Mutating a nanobody against a cyanobacterial Fis family regulator

The target is a Fis family transcriptional regulator from Cyanophyceae, or possibly one domain of it.

Target sequence: MSPSSQFEVKFTLAIHNLPEASKQEAEAKAKEAYVMTLLRQGSISTGKAASLLEISRLEILSLMGQYNISVFPEQTQEELAQEVAETLQVLETYNP

The site is mostly helical, taking in target K29 and E32, the stretch from L53 to Y67 with its short E54–S56 loop, and helical residues from T76 to E92. The binder is a nanobody, numbered sequentially rather than by an antibody scheme.

Starting design: QVQLQESGGGLVQAGGSLRLSCAVSGIDFRRALMYWYRQAPGKQRELVAIILINGITYYADSAKGRFTISRDNTKNTVYLQMDNLKPEDTAVYYCNAERRKQHYWGQGTQVTVSS

Predicted structure:
């Protein structure tokens, strides 16, 4: 029995002559939709969704708005403000 | 290859207005978070404003009520409308894009506010 908590998501499409760049773009969008669906269902946390998509805290909050995913309004605003403030502190110390 | 190109800077009298633009290519702009920073001589770079992909904005205290960040996803461009400018707003203004934890910087545009 596998002790792994990982699983693979696969589907087979009978499409001929699809450019590799088109496949890669479609796969990225499919993964995003899959992860955001789990987030909307409450099956995973915001932090887990960000980790799975390899994006920042601010990026996942921004993306949630696009997927019409919300929590209680006051809690959402507090979480956004805190994460924005933390990000701003990091960026203010960066000198690219 | 990601490119950010600022424009719209210049010399303006105190109380005046400027609109900065930043054209972006080489990334999925509709998924990019866009930032404006500025750096005055001898000072550290500081954040001015952020706009998220869903249009939600955030402003540093120094910019609130005077500056407006916006984006046009059809033109892959972010804007900073700066009103009621003050001499302390004199700085090089940089746009920044964040995508997949990576940050990309423009070369900056000079804004000079005379009294």
């Amino acid at each position: 029995m596998s002790p792994s908590s990982q699983f693979e998501v696969k589907f087979t499409l009978a499409i001929h002559n699809l450019p590799e760049a088109s496949k890669q773009e479609a796969e990225a969008k499919a993964k995003e939709a899959y992860v955001m669906t789990l987030l909307r269902q409450g099956s995973i946390s915001t932090g887990k969704a960000a980790s799975l998509l390899e994006i920042s805290r601010l990026e996942i909050l921004s993306l949630m708005g696009q997927y019409n995913i919300s929590v209680f309004p006051e809690q959402t605003q507090e979480e956004l403000a805190q994460e924005v403030a933390e990000t701003l502190q990091v960026l203010e110390t960066y000198n690219p | 290859q990601v490119q950010l190109q600022e424009s719209g800077g210049g010399l303006v009298q105190a109380g005046g207005s400027l609109r900065l633009s930043c054209a972006v290519s080489g990334i999925d702009f509709r998924r990019a978070l866009m930032y404006w920073y500025r750096q005055a001589p001898g000072k550290q770079r500081e954040l001015v404003a952020i706009i998220l992909i869903n249009g939600i904005t955030y402003y540093a205290d120094s910019a609130k009520g005077r500056f407006t960040i916006s984006r046009d996803n059809t033109k892959n461009t972010v804007y900073l409308q700066m009103d009621n400018l003050k001499p302390e707003d004199t700085a090089v203004y940089y746009c920044n894009a964040e995508r997949r934890k990576q940050h990309y910087w423009g070369q900056g545009t000079q804004v000079t506010v005379s009294s």

Every structure and binding outcome here is computed, and nothing has been measured. Each candidate is made from the running best and compared with it.

1. Variant L33F/I53L is annotated as strongly affinity-lowering in the prediction. Binder L33 in CDR1 rests against target L58 and E59, while I53 in CDR2 meets target S62, L63 and Q66. The candidate cannot be placed reliably, so neither mutation can be singled out, and the starting design stays.

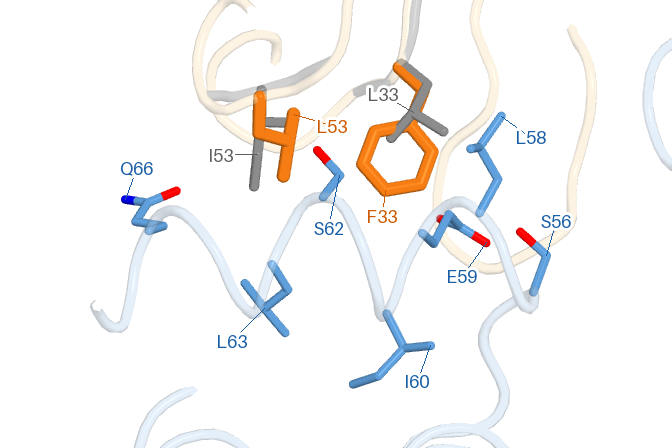
L33F/I53L laid onto the earlier pose near target L58, E59, S62 and Q66, with old side chains gray, new ones orange and target residues blue. Only one of the repeated predictions is pictured each time, with dashes for its possible hydrogen bonds; the text counts only contacts that most of the models share.

2. Should R100F be made, predicted recognition of the target will continue about unaltered. This CDR3 residue trades a hydrogen bond to the target L53 backbone for nonpolar contact with target I55, keeping its backbone bond to E59. The exchange seems even, and it is not kept.

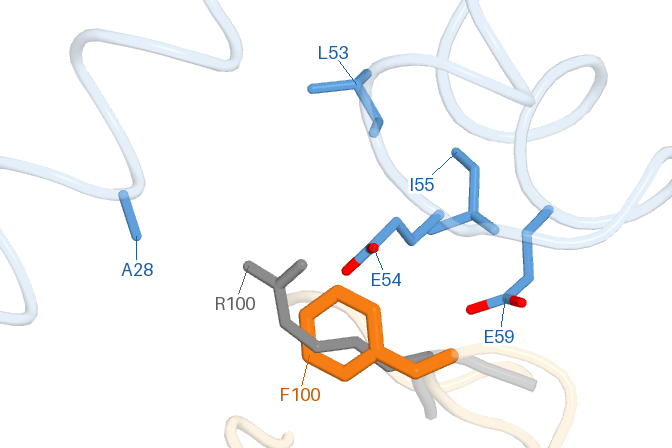
R100F beside target L53, I55 and E59.

3. With D28S/L33G/R100K, predicted binding weakens sharply, and no dependable pose emerges. Binder D28 has no steady contact to lose, and lysine keeps the charge at 100. Glycine removes the side chain lying against target L58 and E59, a plausible but unisolated cause. The candidate is dropped.

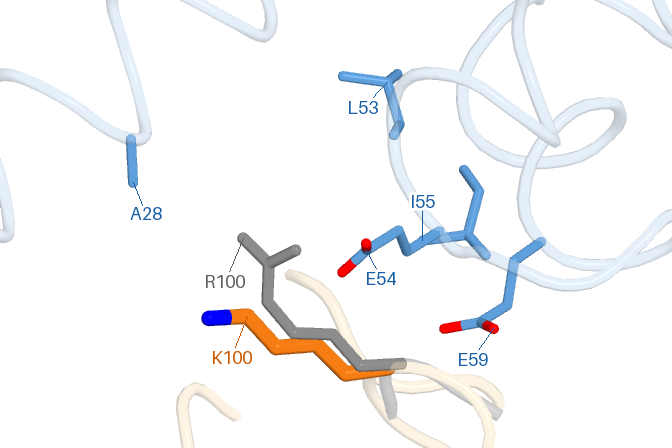
R100K laid onto the earlier pose near target L53, I55 and E59.

4. If you make I53A in this binder, predicted binding goes up. Alanine gives up the isoleucine's side-chain contacts with target S62, L63 and Q66 but retains the backbone hydrogen bond to S62. Binder R30 gains a backbone bond to target Q66, and Y37 and Y58 gain contact with target L88 and L80 respectively, although Y35 leaves L91. A smaller residue may let the loop settle better against the helix. This becomes the running best.

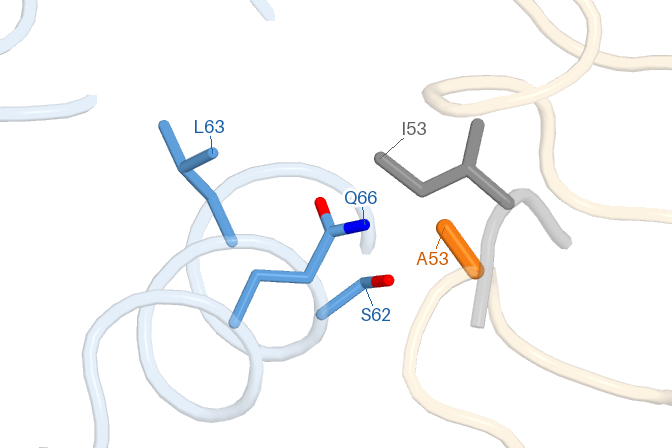
I53A beside target S62, L63 and Q66.

5. The way I read the prediction, E98A/R100Y/K101Y is a large loss for binding. In CDR3, E98 hydrogen-bonds to target S56, K101 lies along target E54–S56, and the backbones at 100 and 101 bond to target E59. Rebuilding so much of the loop may disturb this arrangement, but there is no trustworthy pose to check. The running best stands.

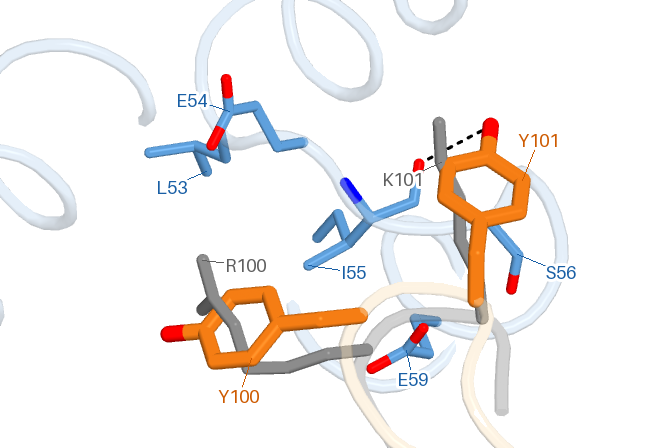
R100Y and K101Y near target E54, I55, S56 and E59.

6. Variant Y58F/E98R/H103L is annotated as strongly affinity-lowering by the computation and is discarded. Binder Y58 touches target Q77 and L80, and H103 hydrogen-bonds to target E83 and T87, which a leucine side chain cannot do. Arginine might seem suited to the acidic target E59 and E83 beside position 98, yet the combination finds no clear placement.

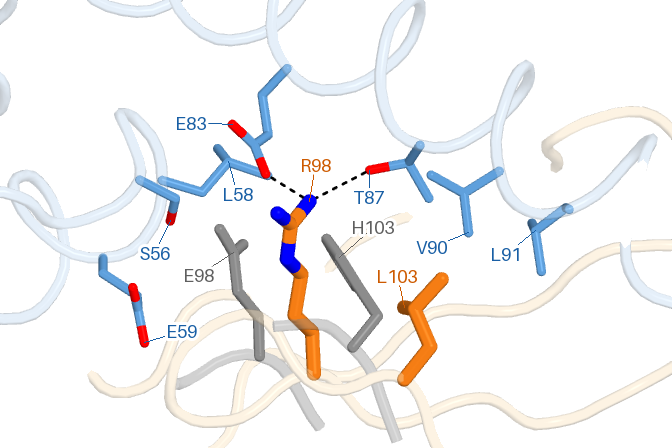
E98R and H103L near target S56, E59, E83 and T87.

7. Should R30S/N54Y/R100F be made, recognition is expected to improve. Binder S30 keeps the backbone bond to target Q66, Y54 extends its contact from target G65 to S62 and Q66, and F100 meets target I55. Binder D28 gains a salt bridge to target K29, while R31 swaps its hydrogen bond to Q66 for simple contact. R100F alone was neutral earlier, but the credit cannot be divided. All three mutations carry forward.

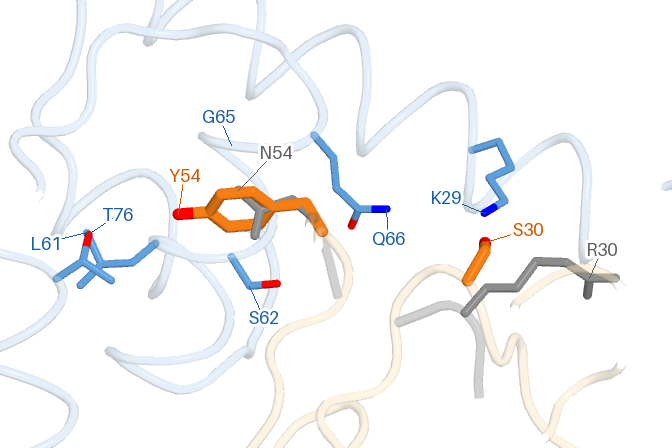
R30S and N54Y near target K29, S62, G65 and Q66.

8. With S30Q/L52H/A53V, modelled binding weakens greatly and the pose becomes uncertain. Histidine brings polarity where binder L52 meets target L58 and S62, and valine restores bulk where trimming helped. Either could matter, as could glutamine at 30, near target Q66. None is kept.

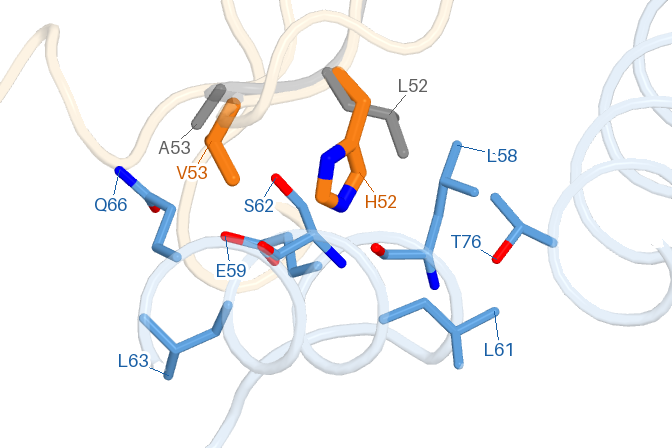
L52H and A53V laid onto the earlier pose near target L58, S62 and Q66.

9. If you make S30T/L33Y/Y58R, predicted binding goes down steeply. Tyrosine may crowd binder L33's place against target L58, E59 and S62, and arginine puts a charge where binder Y58 meets the nonpolar target L80 and V84. Without a reliable pose these remain guesses, and the running best holds.

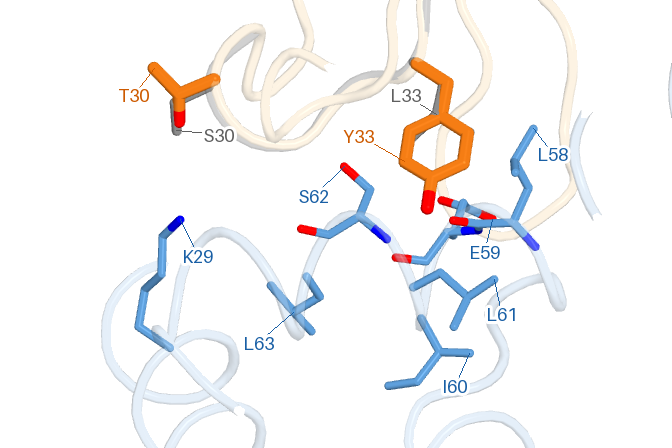
L33Y and S30T laid onto the earlier pose near target K29, L58, E59 and S62.

10. As I see it, E98L is a non-event for predicted binding. The binder loses a hydrogen bond to target S56 but also sheds a negative charge beside target E59, which leucine still touches. The effects may cancel, and the mutation is set aside.

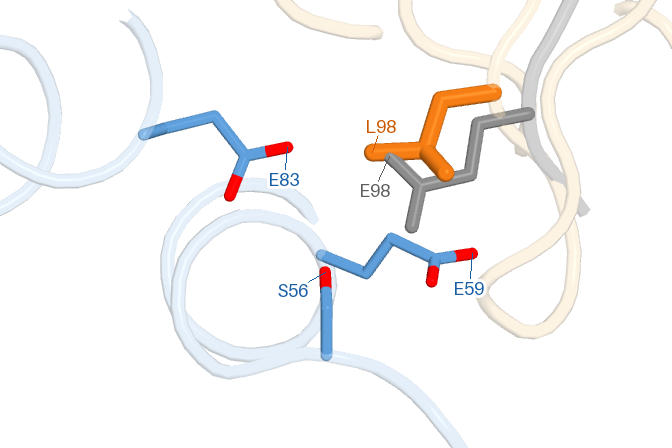
E98L beside target S56, E59 and E83.

11. Variant L33I/T57I/R99T is annotated as affinity-lowering in the model. Binder I33 keeps target L58 and E59 but misses S62, and position 57 has no steady contact either way. T99 only grazes target E59, where R99 makes a salt bridge. That lost charge pair is a likely, though unisolated, cause. The candidate is dropped.

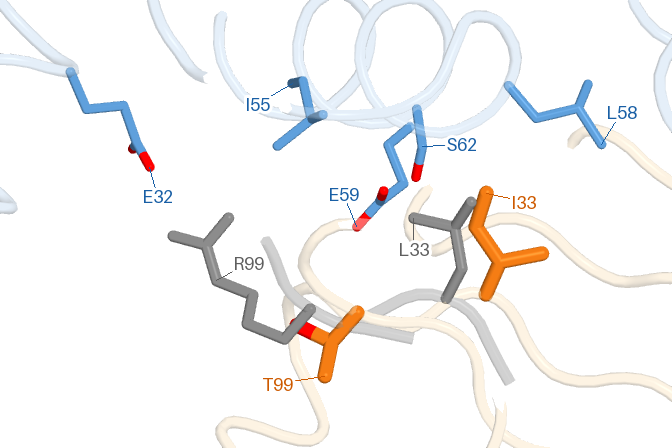
L33I and R99T near target L58, E59 and S62.

12. Should Y35F/Y54N/I56F be made, predicted recognition will improve. Binder position 35 stays marginal, and returning to N54 gives up contact with target Q66. Where binder I56 merely brushes target Q77, F56 lies against T76 and L80, and binder Y37 picks up target L88. The ring's longer nonpolar reach may explain the gain, but the three mutations come together, and all enter the running best.

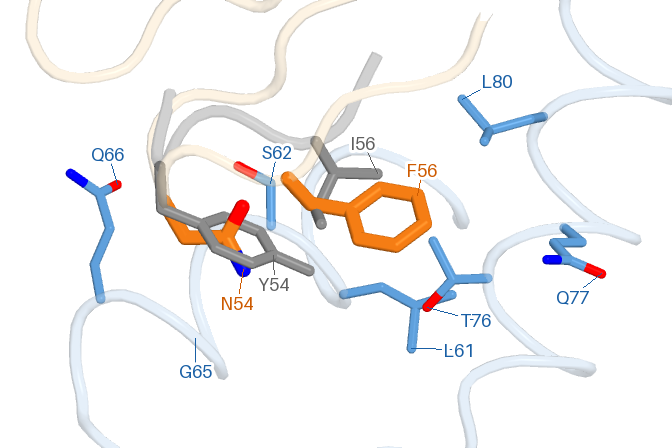
Y54N and I56F near target S62, G65, T76 and L80.

13. With L33H, computed binding weakens drastically, leaving no credible pose. This lone mutation shows that binder position 33 is sensitive in its own right. A flat, polar ring apparently cannot replace leucine against target L58 and E59, so L33 stays.

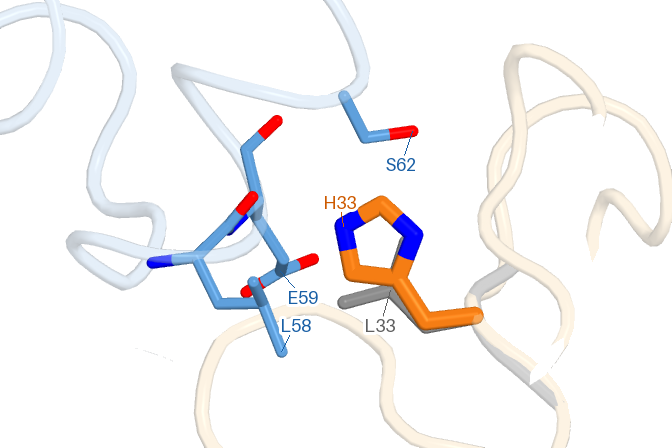
L33H laid onto the earlier pose near target L58, E59 and S62.

14. If you make N54H/E98L, expected binding goes up. Binder H54 hydrogen-bonds to the target S62 backbone and touches G65 and Q66. L98 loses the bond to target S56 but meets E59 and E83 without charge repulsion, and binder L33 regains target S62. The earlier neutral result for E98L points toward histidine, although the background has since changed. Both mutations carry forward.

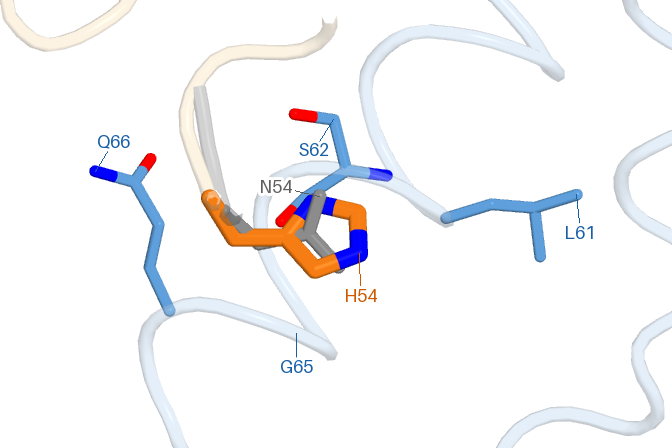
N54H beside target S62, G65 and Q66.

15. To my eye, Y58L is a loss for predicted binding. Both binder side chains touch target L80, so the contacts do not explain the drop. The broader ring may cover that surface better, and tyrosine is retained.

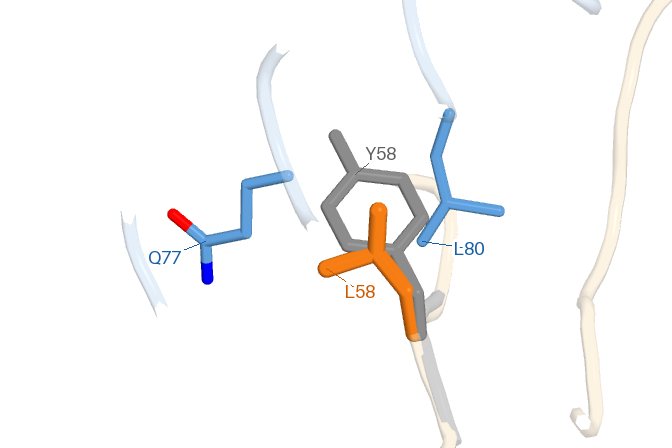
Y58L beside target Q77 and L80.

16. Variant D28S/F56I is annotated as strongly affinity-lowering in the prediction. Binder S28 loses the salt bridge to target K29, and I56 no longer reaches target T76 and L80. Anchors in CDR1 and CDR2 vanish together, so their shares are unknown. The running best is unchanged.

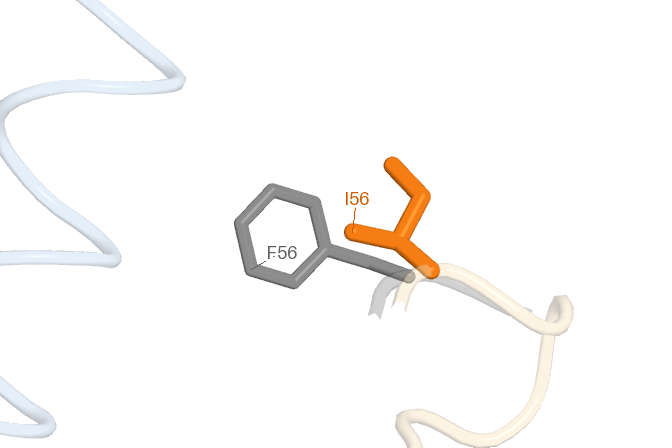
F56I with the old binder laid onto the new pose, and no target residue close enough to be drawn.

17. Should R31K/L33E be made, modelled recognition will deteriorate severely. Binder K31 hydrogen-bonds to target Q66 but loses arginine's salt bridge to E32 and contact with L63. Binder E33 bonds to target S62 yet leaves L58 and E59, perhaps because an acid suits neither neighbor. The binder's D28 salt bridge and S30 backbone bond also disappear. The new hydrogen bonds apparently cannot compensate, and neither mutation is kept.

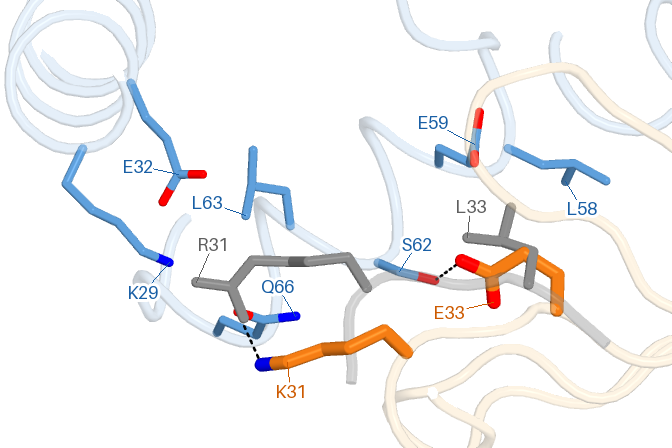
R31K and L33E near target E32, L58, E59, S62 and Q66.

18. With L33I/H54D, predicted binding holds roughly steady. Binder I33 preserves contact with target L58, E59 and S62, while D54 still touches target G65 and Q66 without the bond to the S62 backbone. Binder L52 and F56 slip off target L58 and L80 respectively. The pair is tolerated but not adopted.

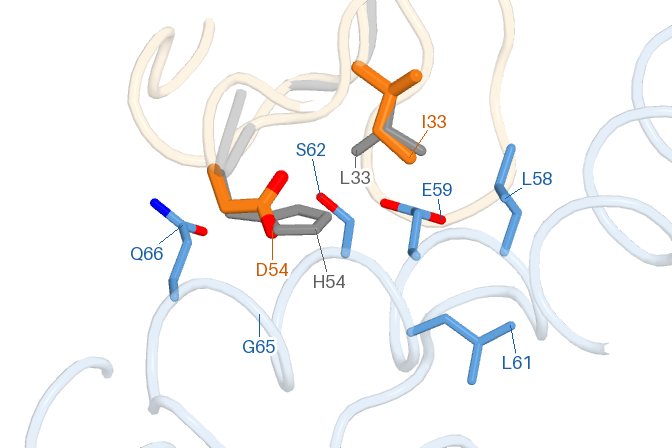
L33I and H54D near target L58, E59, S62, G65 and Q66.

The overall best is candidate 14, carrying R30S/Y35F/I53A/N54H/I56F/E98L/R100F. Its predicted binding is far better than the starting design's, and its interface is modelled with confidence.

Final design: QVQLQESGGGLVQAGGSLRLSCAVSGIDFSRALMFWYRQAPGKQRELVAIILAHGFTYYADSAKGRFTISRDNTKNTVYLQMDNLKPEDTAVYYCNALRFKQHYWGQGTQVTVSS

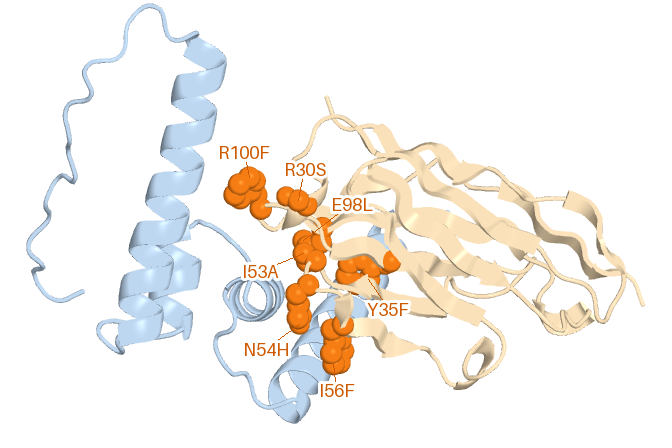
The final complex, with the target pale blue, the binder pale orange and side chains that differ from the start as orange spheres.

Against target L58–Q66, the predictions favor an aliphatic side chain at binder 33, leucine or possibly isoleucine, alongside L52 and a small residue at 53. Binder 54 is more permissive, with histidine supplying a bond to the target backbone. Near target T76 and L80, they favor aromatic rings at binder 56 and 58, while framework residues cover target V84, L88 and L91.

The favored design also pairs binder D28 with target K29, R31 with E32, and R99 with E59. Its CDR3 keeps backbone bonds to target E59, K101 along the target loop and H103 bonded to target E83 and T87, while 98 and 100 accept nonpolar residues.

The predictions argue most directly against histidine at binder 33, leucine at 58 and a return to isoleucine at 53. On the weaker evidence of combined mutations, they also disfavor aromatic, acidic or glycine residues at 33, a smaller side chain at 56, and breaking the salt bridges.